# Mutating a minibinder against a tail fiber assembly protein

The target was a tail fiber assembly protein from Enterobacterales.

Target sequence: MKYCALNNGFYRDTTPDDKIPGNVVHISDDEGKRILDSQINGRIQPGDDGFPVLVPYPELTKDERQERAEQKRRSLKSVADTEIEWRQYAVERGKATEEEAAALIAWQDYRLDLMRVDTSKPVWPTPPGEQAS

Starting binder sequence: SEEEKIKKLIQEFKNSEEPNALAKVVQEIFSITKDPKIILKALKRIYKFLSLPEYRENFINIAGNYLEFFKDEDDDGDPAELYDILKKLLLEQ

This is the structural model for those sequences.
């Protein structure tokens, strides 16, 4: 197995070096698999010698965790806004199906729940359609 | 169905604020199915959700452990770029 520090990439020994964007180091397939299978325990990045190492995931500060939660809330709200906008227009024009009108209410309730999430201790609501099965 | 299980995993990922959430969701998807079309569809959904470039690059590197599932059996002579192929597949189309 070959590892390229330039792009943090793992390649097979059969991969031509001219297809790899930078210099490579050679590791055994067993060691490479061990590192790749350990990705839940640490991020893979190049060490000082160009070999792959596992670096601990950073502990987020309280403020960083809240910022990530606020960003996620904005992203989920943007999806909800899109799903509400076209369904609300269909209802207002008298062209919504019963399913579209019911889904509008579900998306509105979901968006309301999103706006009430405490981003210091977030509990995220489930979006409509992910409960269907 | 595998697709319903993957939908649930993606929602659990979206609700997770753990630093290893990306590694966990990728590993779980590959444990549920071997169908490369279902896997690629799931990875595209996760990739589009990620807004920060560092998270996108980290996601590609984590998914790289599973690149053998994306190698074309009718290989047209470009096996060396598995990471770049995955990145292109996730960005393009």
């Amino acid at each position: 197995m070959k590892y390229c520090a330039l792009n943090n990439g793992f390649y097979r020994d059969t991969t031509p070096d001219d297809k790899i964007p930078g210099n490579v180091v050679h590791i055994s397939d067993d060691e490479g698999k061990r590192i790749l299978d350990s990705q839940i325990n640490g991020r893979i990045q190049p060490g000082d010698d160009g070999f792959p190492v596992l670096v601990p995931y950073p502990e987020l500060t309280k403020d960083e965790r809240q910022e990530r939660a606020e960003q996620k809330r904005r992203s989920l709200k943007s999806v909800a806004d899109t799903e509400i906008e076209w369904r609300q227009y269909a209802v207002e024009r008298g062209k919504a199906t019963e399913e579209e009108a019911a889904a509008l209410i579900a998306w509105q309730d979901y968006r309301l729940d999103l706006m009430r999430v405490d981003t210091s201790k977030p509990v995220w609501p489930t979006p409509p359609g992910e409960q269907a099965s | 169905s595998e697709e319903e299980k993957i939908k649930k995993l993606i929602q659990e990922f979206k609700n997770s604020e753990e630093p290893n959430a990306l590694a966990k969701v990728v590993q779980e998807i590959f444990s549920i199915t071997k169908d490369p079309k279902i896997i690629l569809k799931a990875l595209k959904r996760i990739y589009k959700f990620l807004s920060l470039p560092e998270y996108r690059e980290n996601f590609i590197n984590i998914a790289g452990n599973y690149l053998e599932f994306f190698k074309d059996e009718d290989d047209d002579g470009d096996p060396a770029e598995l990471y770049d192929i995955l990145k292109k597949l996730l960005l393009e189309q």

All structures and binding outcomes here were computed, and none was measured.

## 1. Leu52→Ile

Leu52→Ile was predicted to be neutral. The binder's loop leucine had no consistent target contact, and although isoleucine reached the target's Glu67, the starting design remained the running best.

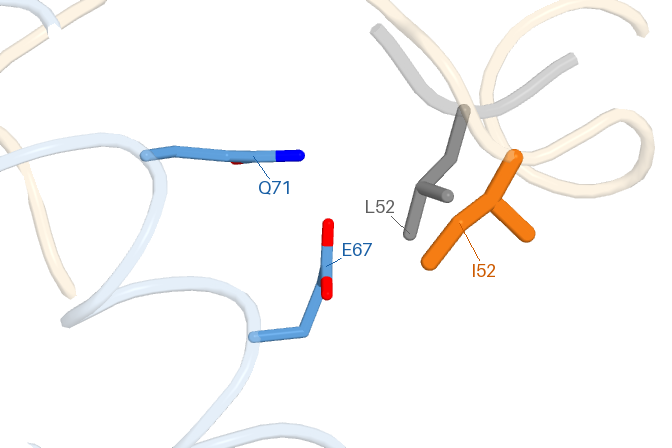
Leu52→Ile near target Glu67 and Gln71, with the old side chain gray, the new one orange and target residues blue. The close-ups each come from a single predicted structure, whose polar contacts are dashed; the discussion ignores those that don't recur across predictions.

## 2. Glu54→Asp

Predicted affinity decreased with Glu54→Asp, and the candidate could not be placed reliably on the target. Glu54, in binder helix 4, had made no lasting contact, so the contacts did not explain the loss.

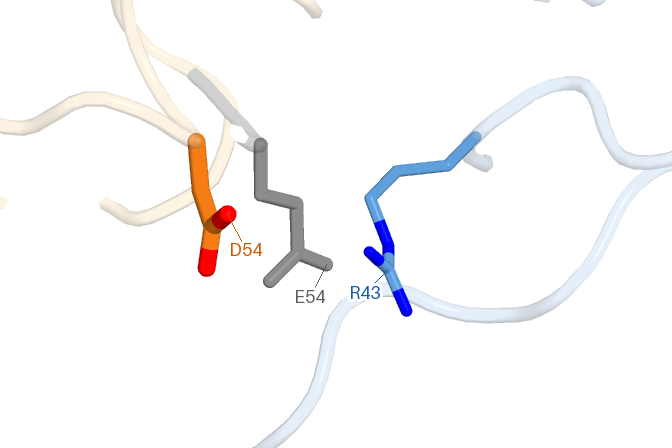
Glu54→Asp with target Arg43.

## 3. Glu17→Lys

Glu17→Lys was computed to be strongly unfavorable, leaving no credible binding mode. The binder's loop glutamate had only grazed target Ala69, Pro122 and Trp124. A positive charge may have been unwelcome there, though such faint contacts were weak evidence.

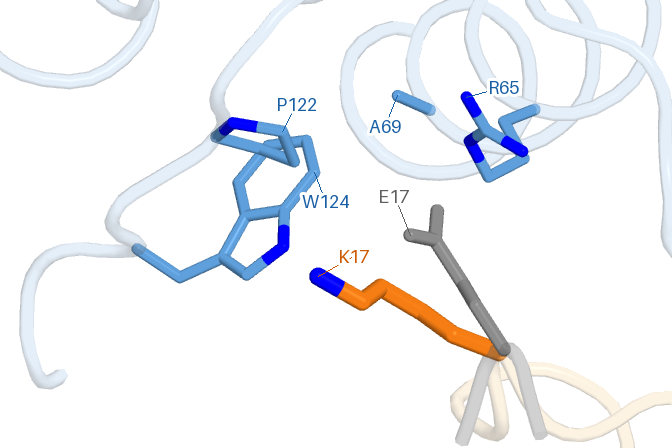
Glu17→Lys with target Arg65, Ala69, Pro122 and Trp124.

## 4. Asn65→Asp

Asn65→Asp gave a poorer predicted binder. In binder helix 4, asparagine had rested on target Leu36 and hydrogen-bonded to Asp37. Aspartate lay against Phe10 and Leu36 but lost that bond, plausibly because a carboxylate cannot donate one. New contacts between binder Gln27 and target Asp37 did not compensate.

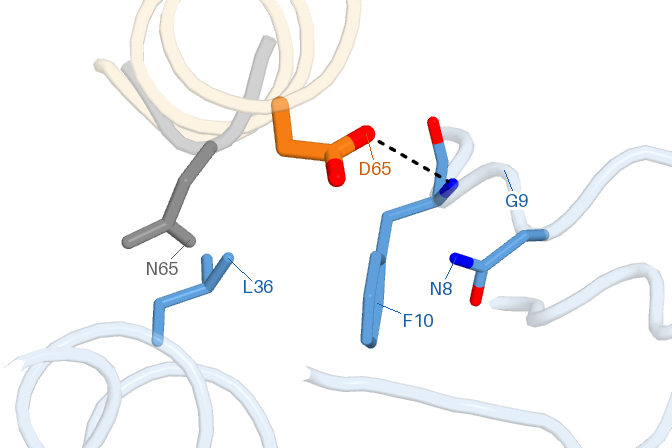
Asn65→Asp with target Asn8, Gly9, Phe10 and Leu36, the old binder superimposed on the new pose.

## 5. Pro19→Ala

Predicted affinity fell sharply with Pro19→Ala, and the pose became uncertain. The binder's proline had packed against target Tyr57. Its ring probably both suited the aromatic surface and stiffened the loop, jobs that alanine does poorly.

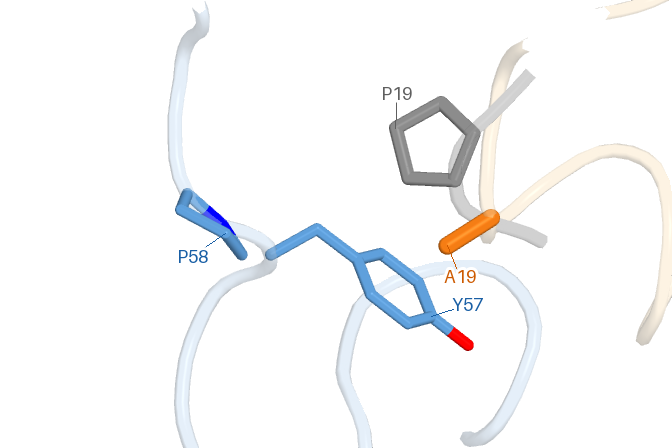
Pro19→Ala with target Tyr57 and Pro58.

## 6. Ala23→Thr

Ala23→Thr was predicted to be deleterious. Threonine, in binder helix 2, kept alanine's packing against target Gln39 and Ile40 and added a hydrogen bond to Tyr57. However, binder Ile62 lost its packing on target Gln39, suggesting that the branched side chain crowded this patch.

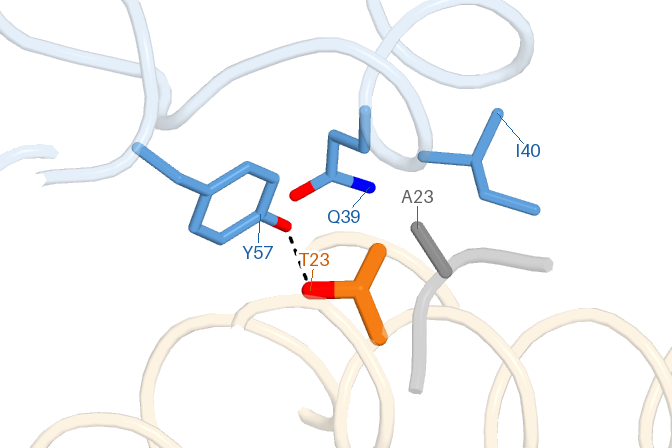
Ala23→Thr with target Gln39, Ile40 and Tyr57.

## 7. Gln11→Lys

Gln11→Lys produced a much poorer predicted binder, with no dependable pose. Gln11, in binder helix 1, had lacked a stable target partner, so no lost contact accounted for the result.

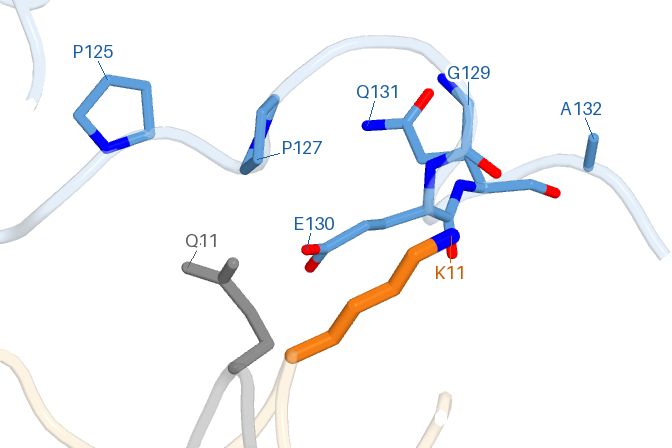
Gln11→Lys with target Pro127, Glu130, Gln131 and Ala132, the variant superimposed on the earlier pose.

## 8. Asn65→Val

Asn65→Val was computed to be highly unfavorable, and no convincing complex emerged. Valine could not replace the binder's hydrogen bond to target Asp37, and it also favors helices only weakly. Like aspartate, it lacked the amide this position seemed to need.

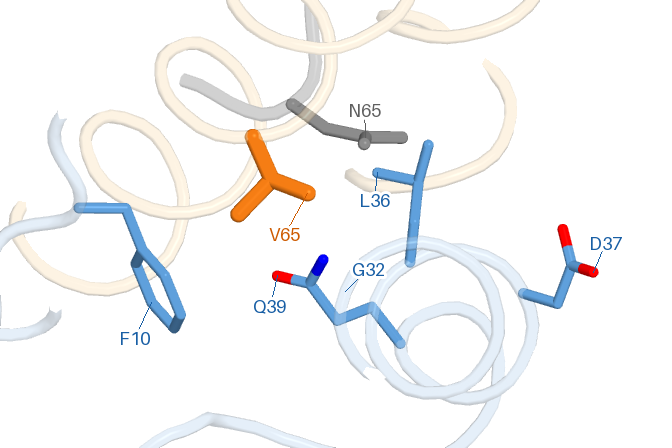
Asn65→Val with target Phe10, Leu36, Asp37 and Gln39.

## 9. Asn20→Gly

Predicted affinity increased with Asn20→Gly. The binder's loop asparagine had hydrogen-bonded to the backbone of target Ile40 and packed on Ile40 and Tyr57, whereas glycine only brushed this patch. Elsewhere, binder Gln27 met target Asp37, binder Tyr66 hydrogen-bonded to it, and binder Asn65 bonded to the target's Asn8 backbone. Removing the side chain may have let the helices settle more closely. This candidate became the running best.

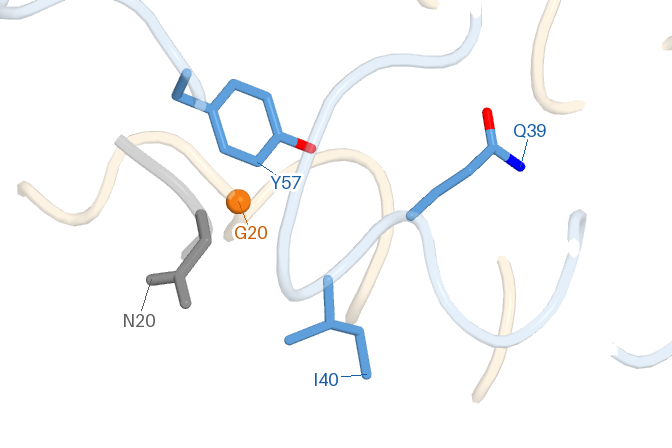
Asn20→Gly with target Gln39, Ile40 and Tyr57.

## 10. Lys71→Met

With Lys71→Met, predicted affinity was lower. This helix 4 position kept its backbone hydrogen bond to target Arg12 but no longer packed against it, while binder Glu68 gained contacts with that arginine. Removing a positive charge beside arginine might have seemed helpful, but the lost packing perhaps mattered more.

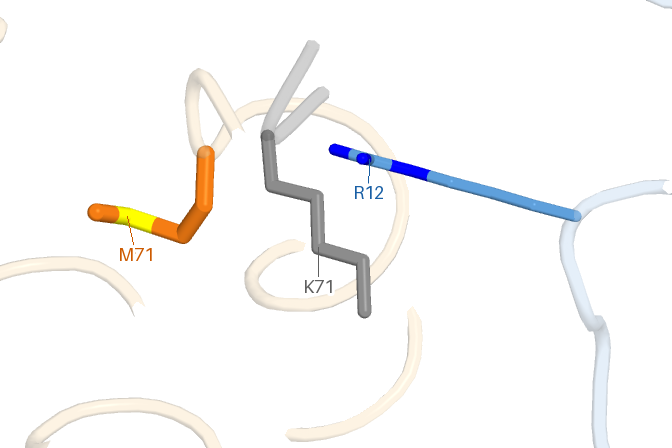
Lys71→Met with target Arg12.

## 11. Phe69→Ile

Phe69→Ile was predicted to be beneficial. In binder helix 4, phenylalanine had touched target Met1, Lys33 and Leu36, and isoleucine retained only Met1 and Leu36. A compact aliphatic group apparently fitted these hydrophobic residues better than a ring. The mutation joined Gly20 in the running best.

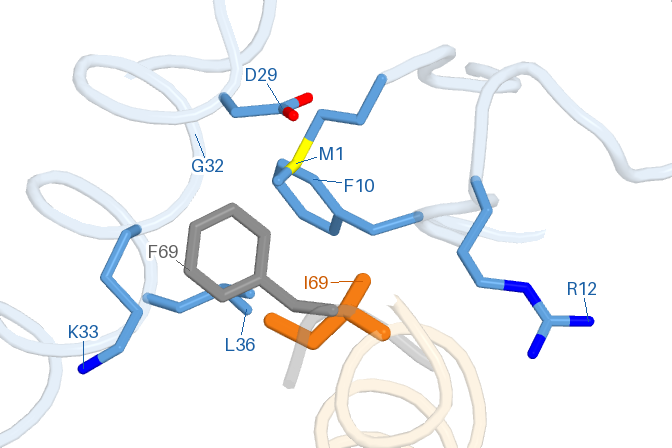
Phe69→Ile with target Met1, Phe10, Lys33 and Leu36.

## 12. Leu52→Ile

On the updated binder, Leu52→Ile left predicted affinity essentially unchanged. Both isomers now lay against target Glu67, suggesting that branching mattered little at this loop position. Leucine stayed.

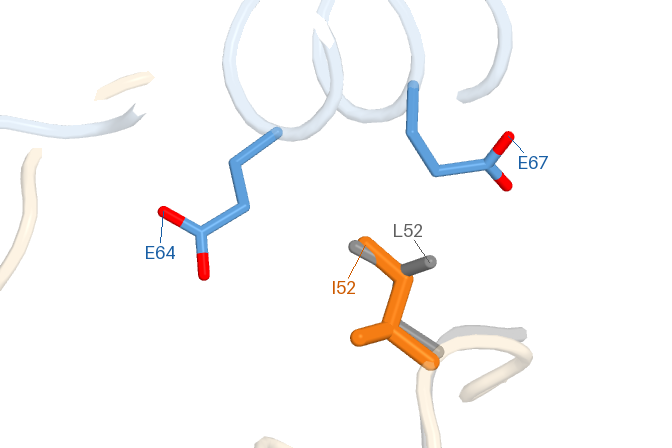
Leu52→Ile with target Glu64 and Glu67.

## 13. Ser51→Val

Ser51→Val was computed to be neutral and was not kept. The binder's loop serine had hydrogen-bonded to target Glu67, while valine merely skimmed Glu67, Gln71 and Arg74. New packing of binder Tyr55 on target Arg68 may have offset the lost bond.

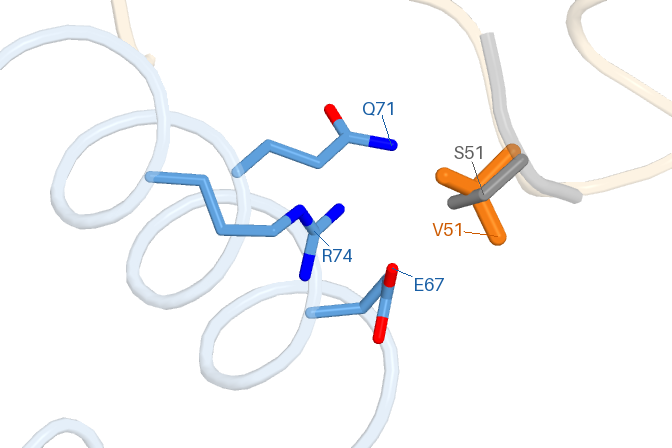
Ser51→Val with target Glu67, Gln71 and Arg74.

## 14. Lys14→His

Lys14→His gave a better predicted binder, and the pose shifted. Lysine, in binder helix 1, had leaned on target Ser75. Histidine instead packed against Pro127 and Glu130, and its backbone hydrogen-bonded to Lys72.

Binder Lys7 gained contact with target Glu130, and binder Lys8 and Gln11 with target Ala132. In exchange, hydrogen bonds were lost from binder Gln11 to target Ser75, and from binder Glu18 and Tyr55 to target Arg68. The flat ring may have helped seat helix 1 along the target's C-terminal loop. This candidate became the running best.

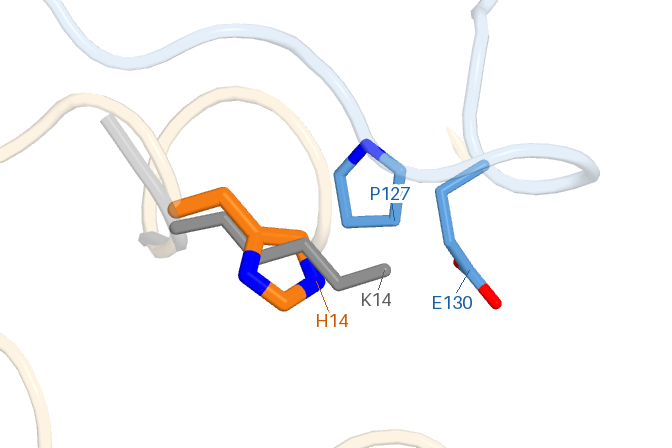
Lys14→His with target Pro127 and Glu130, the old binder superimposed on the new pose.

## 15. Asn65→Asp

In the shifted pose, Asn65→Asp was predicted to be deleterious. Aspartate preserved packing on target Phe10 and Leu36 but lost asparagine's hydrogen bonds to the Asn8 and Phe10 backbone, again consistent with a need for a donor. Binder Asn61 and Ser51 also lost bonds, to target Asn8 and Ser75 respectively. A new salt bridge from binder Glu54 to target Arg68 did not make up the difference.

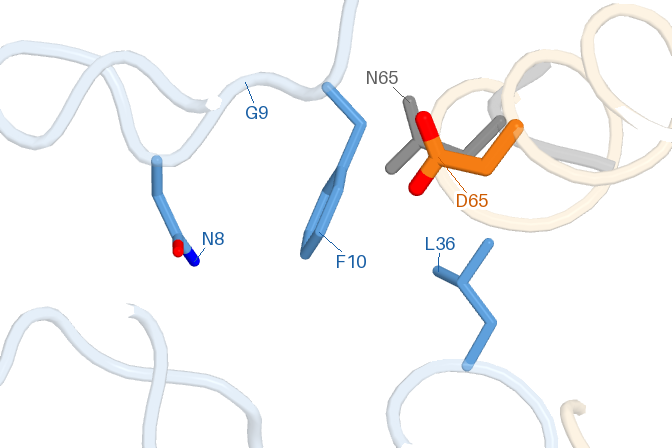
Asn65→Asp with target Asn8, Gly9, Phe10 and Leu36.

## 16. Glu17→Asp

Glu17→Asp made no appreciable difference to predicted affinity. The binder's glutamate now formed a salt bridge with target Lys72, hydrogen-bonded to Trp124, and packed on Pro122 and Trp124. Aspartate kept all but the Pro122 contact. Taken with the lysine result, this suggested that charge mattered more than length. Glutamate was retained.

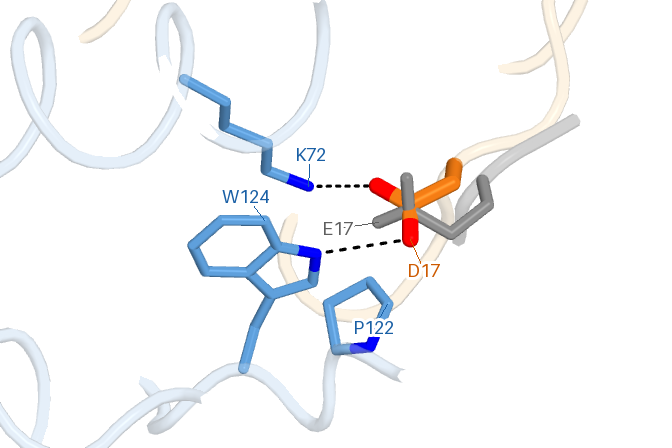
Glu17→Asp with target Lys72, Pro122 and Trp124.

## 17. Glu68→Trp

Glu68→Trp was computed to be unfavorable. In binder helix 4, glutamate had packed on target Tyr11 and hydrogen-bonded to Thr15. Tryptophan instead lay against Met1, Asp29, Lys33 and Leu36, and binder Ile69 lost its hold on Leu36. The bulky ring probably competed with its neighbor, a cost that a restored bond between binder Tyr55 and target Arg68 did not repay.

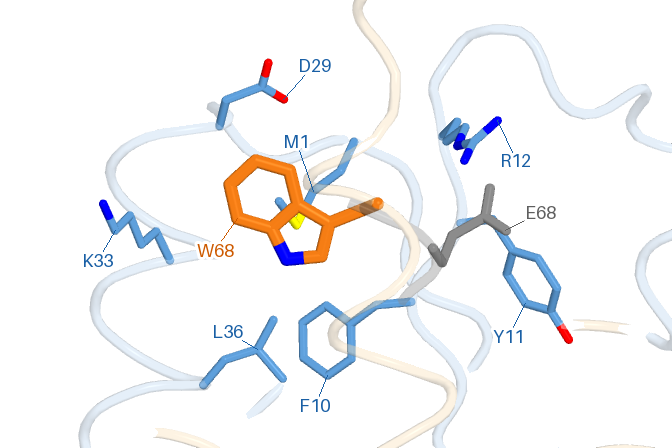
Glu68→Trp with target Met1, Tyr11, Asp29, Lys33 and Leu36.

## What the predictions favored

The best design overall was candidate 14, carrying Lys14→His + Asn20→Gly + Phe69→Ile. It was a far better predicted binder than the start, with a confidently modelled interface.

Final binder sequence: SEEEKIKKLIQEFHNSEEPGALAKVVQEIFSITKDPKIILKALKRIYKFLSLPEYRENFINIAGNYLEIFKDEDDDGDPAELYDILKKLLLEQ

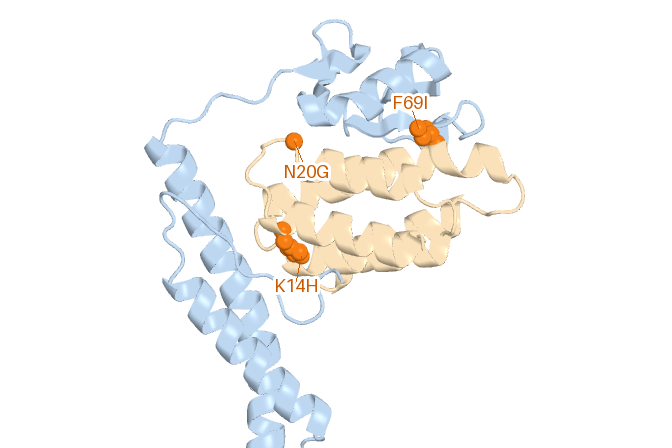
The final complex, with the target pale blue, the binder pale orange and side chains that differ from the start as orange spheres.

Along binder helix 4, the predictions favored an amide at position 65 for the target's Asn8 and Phe10 backbone, and a compact hydrophobe at 69 for target Met1 and Leu36. Glutamate was preferred to tryptophan at 68, and lysine to methionine at 71. Near target Gln39, Ile40 and Tyr57, the binder did best with proline at 19, glycine at 20 and alanine at 23. Toward the target's C-terminus, the predictions favored histidine at 14 against Pro127 and an acid at 17 beside Lys72 and Trp124.

Binder helix 3 also carried the modelled interface, although it was never mutated. Its Phe49 packed on target Leu76, Val79, Trp107 and Pro127, while its Arg45 and Lys48 formed salt bridges with target Glu130 and Glu83, respectively.

The predictions argued against lysine at binder positions 11 and 17, aspartate at 54, loss of Pro19 or the Asn65 amide, and added bulk at 23 or 68. A side chain that gained contacts of its own could still lower predicted affinity when its neighbors lost theirs.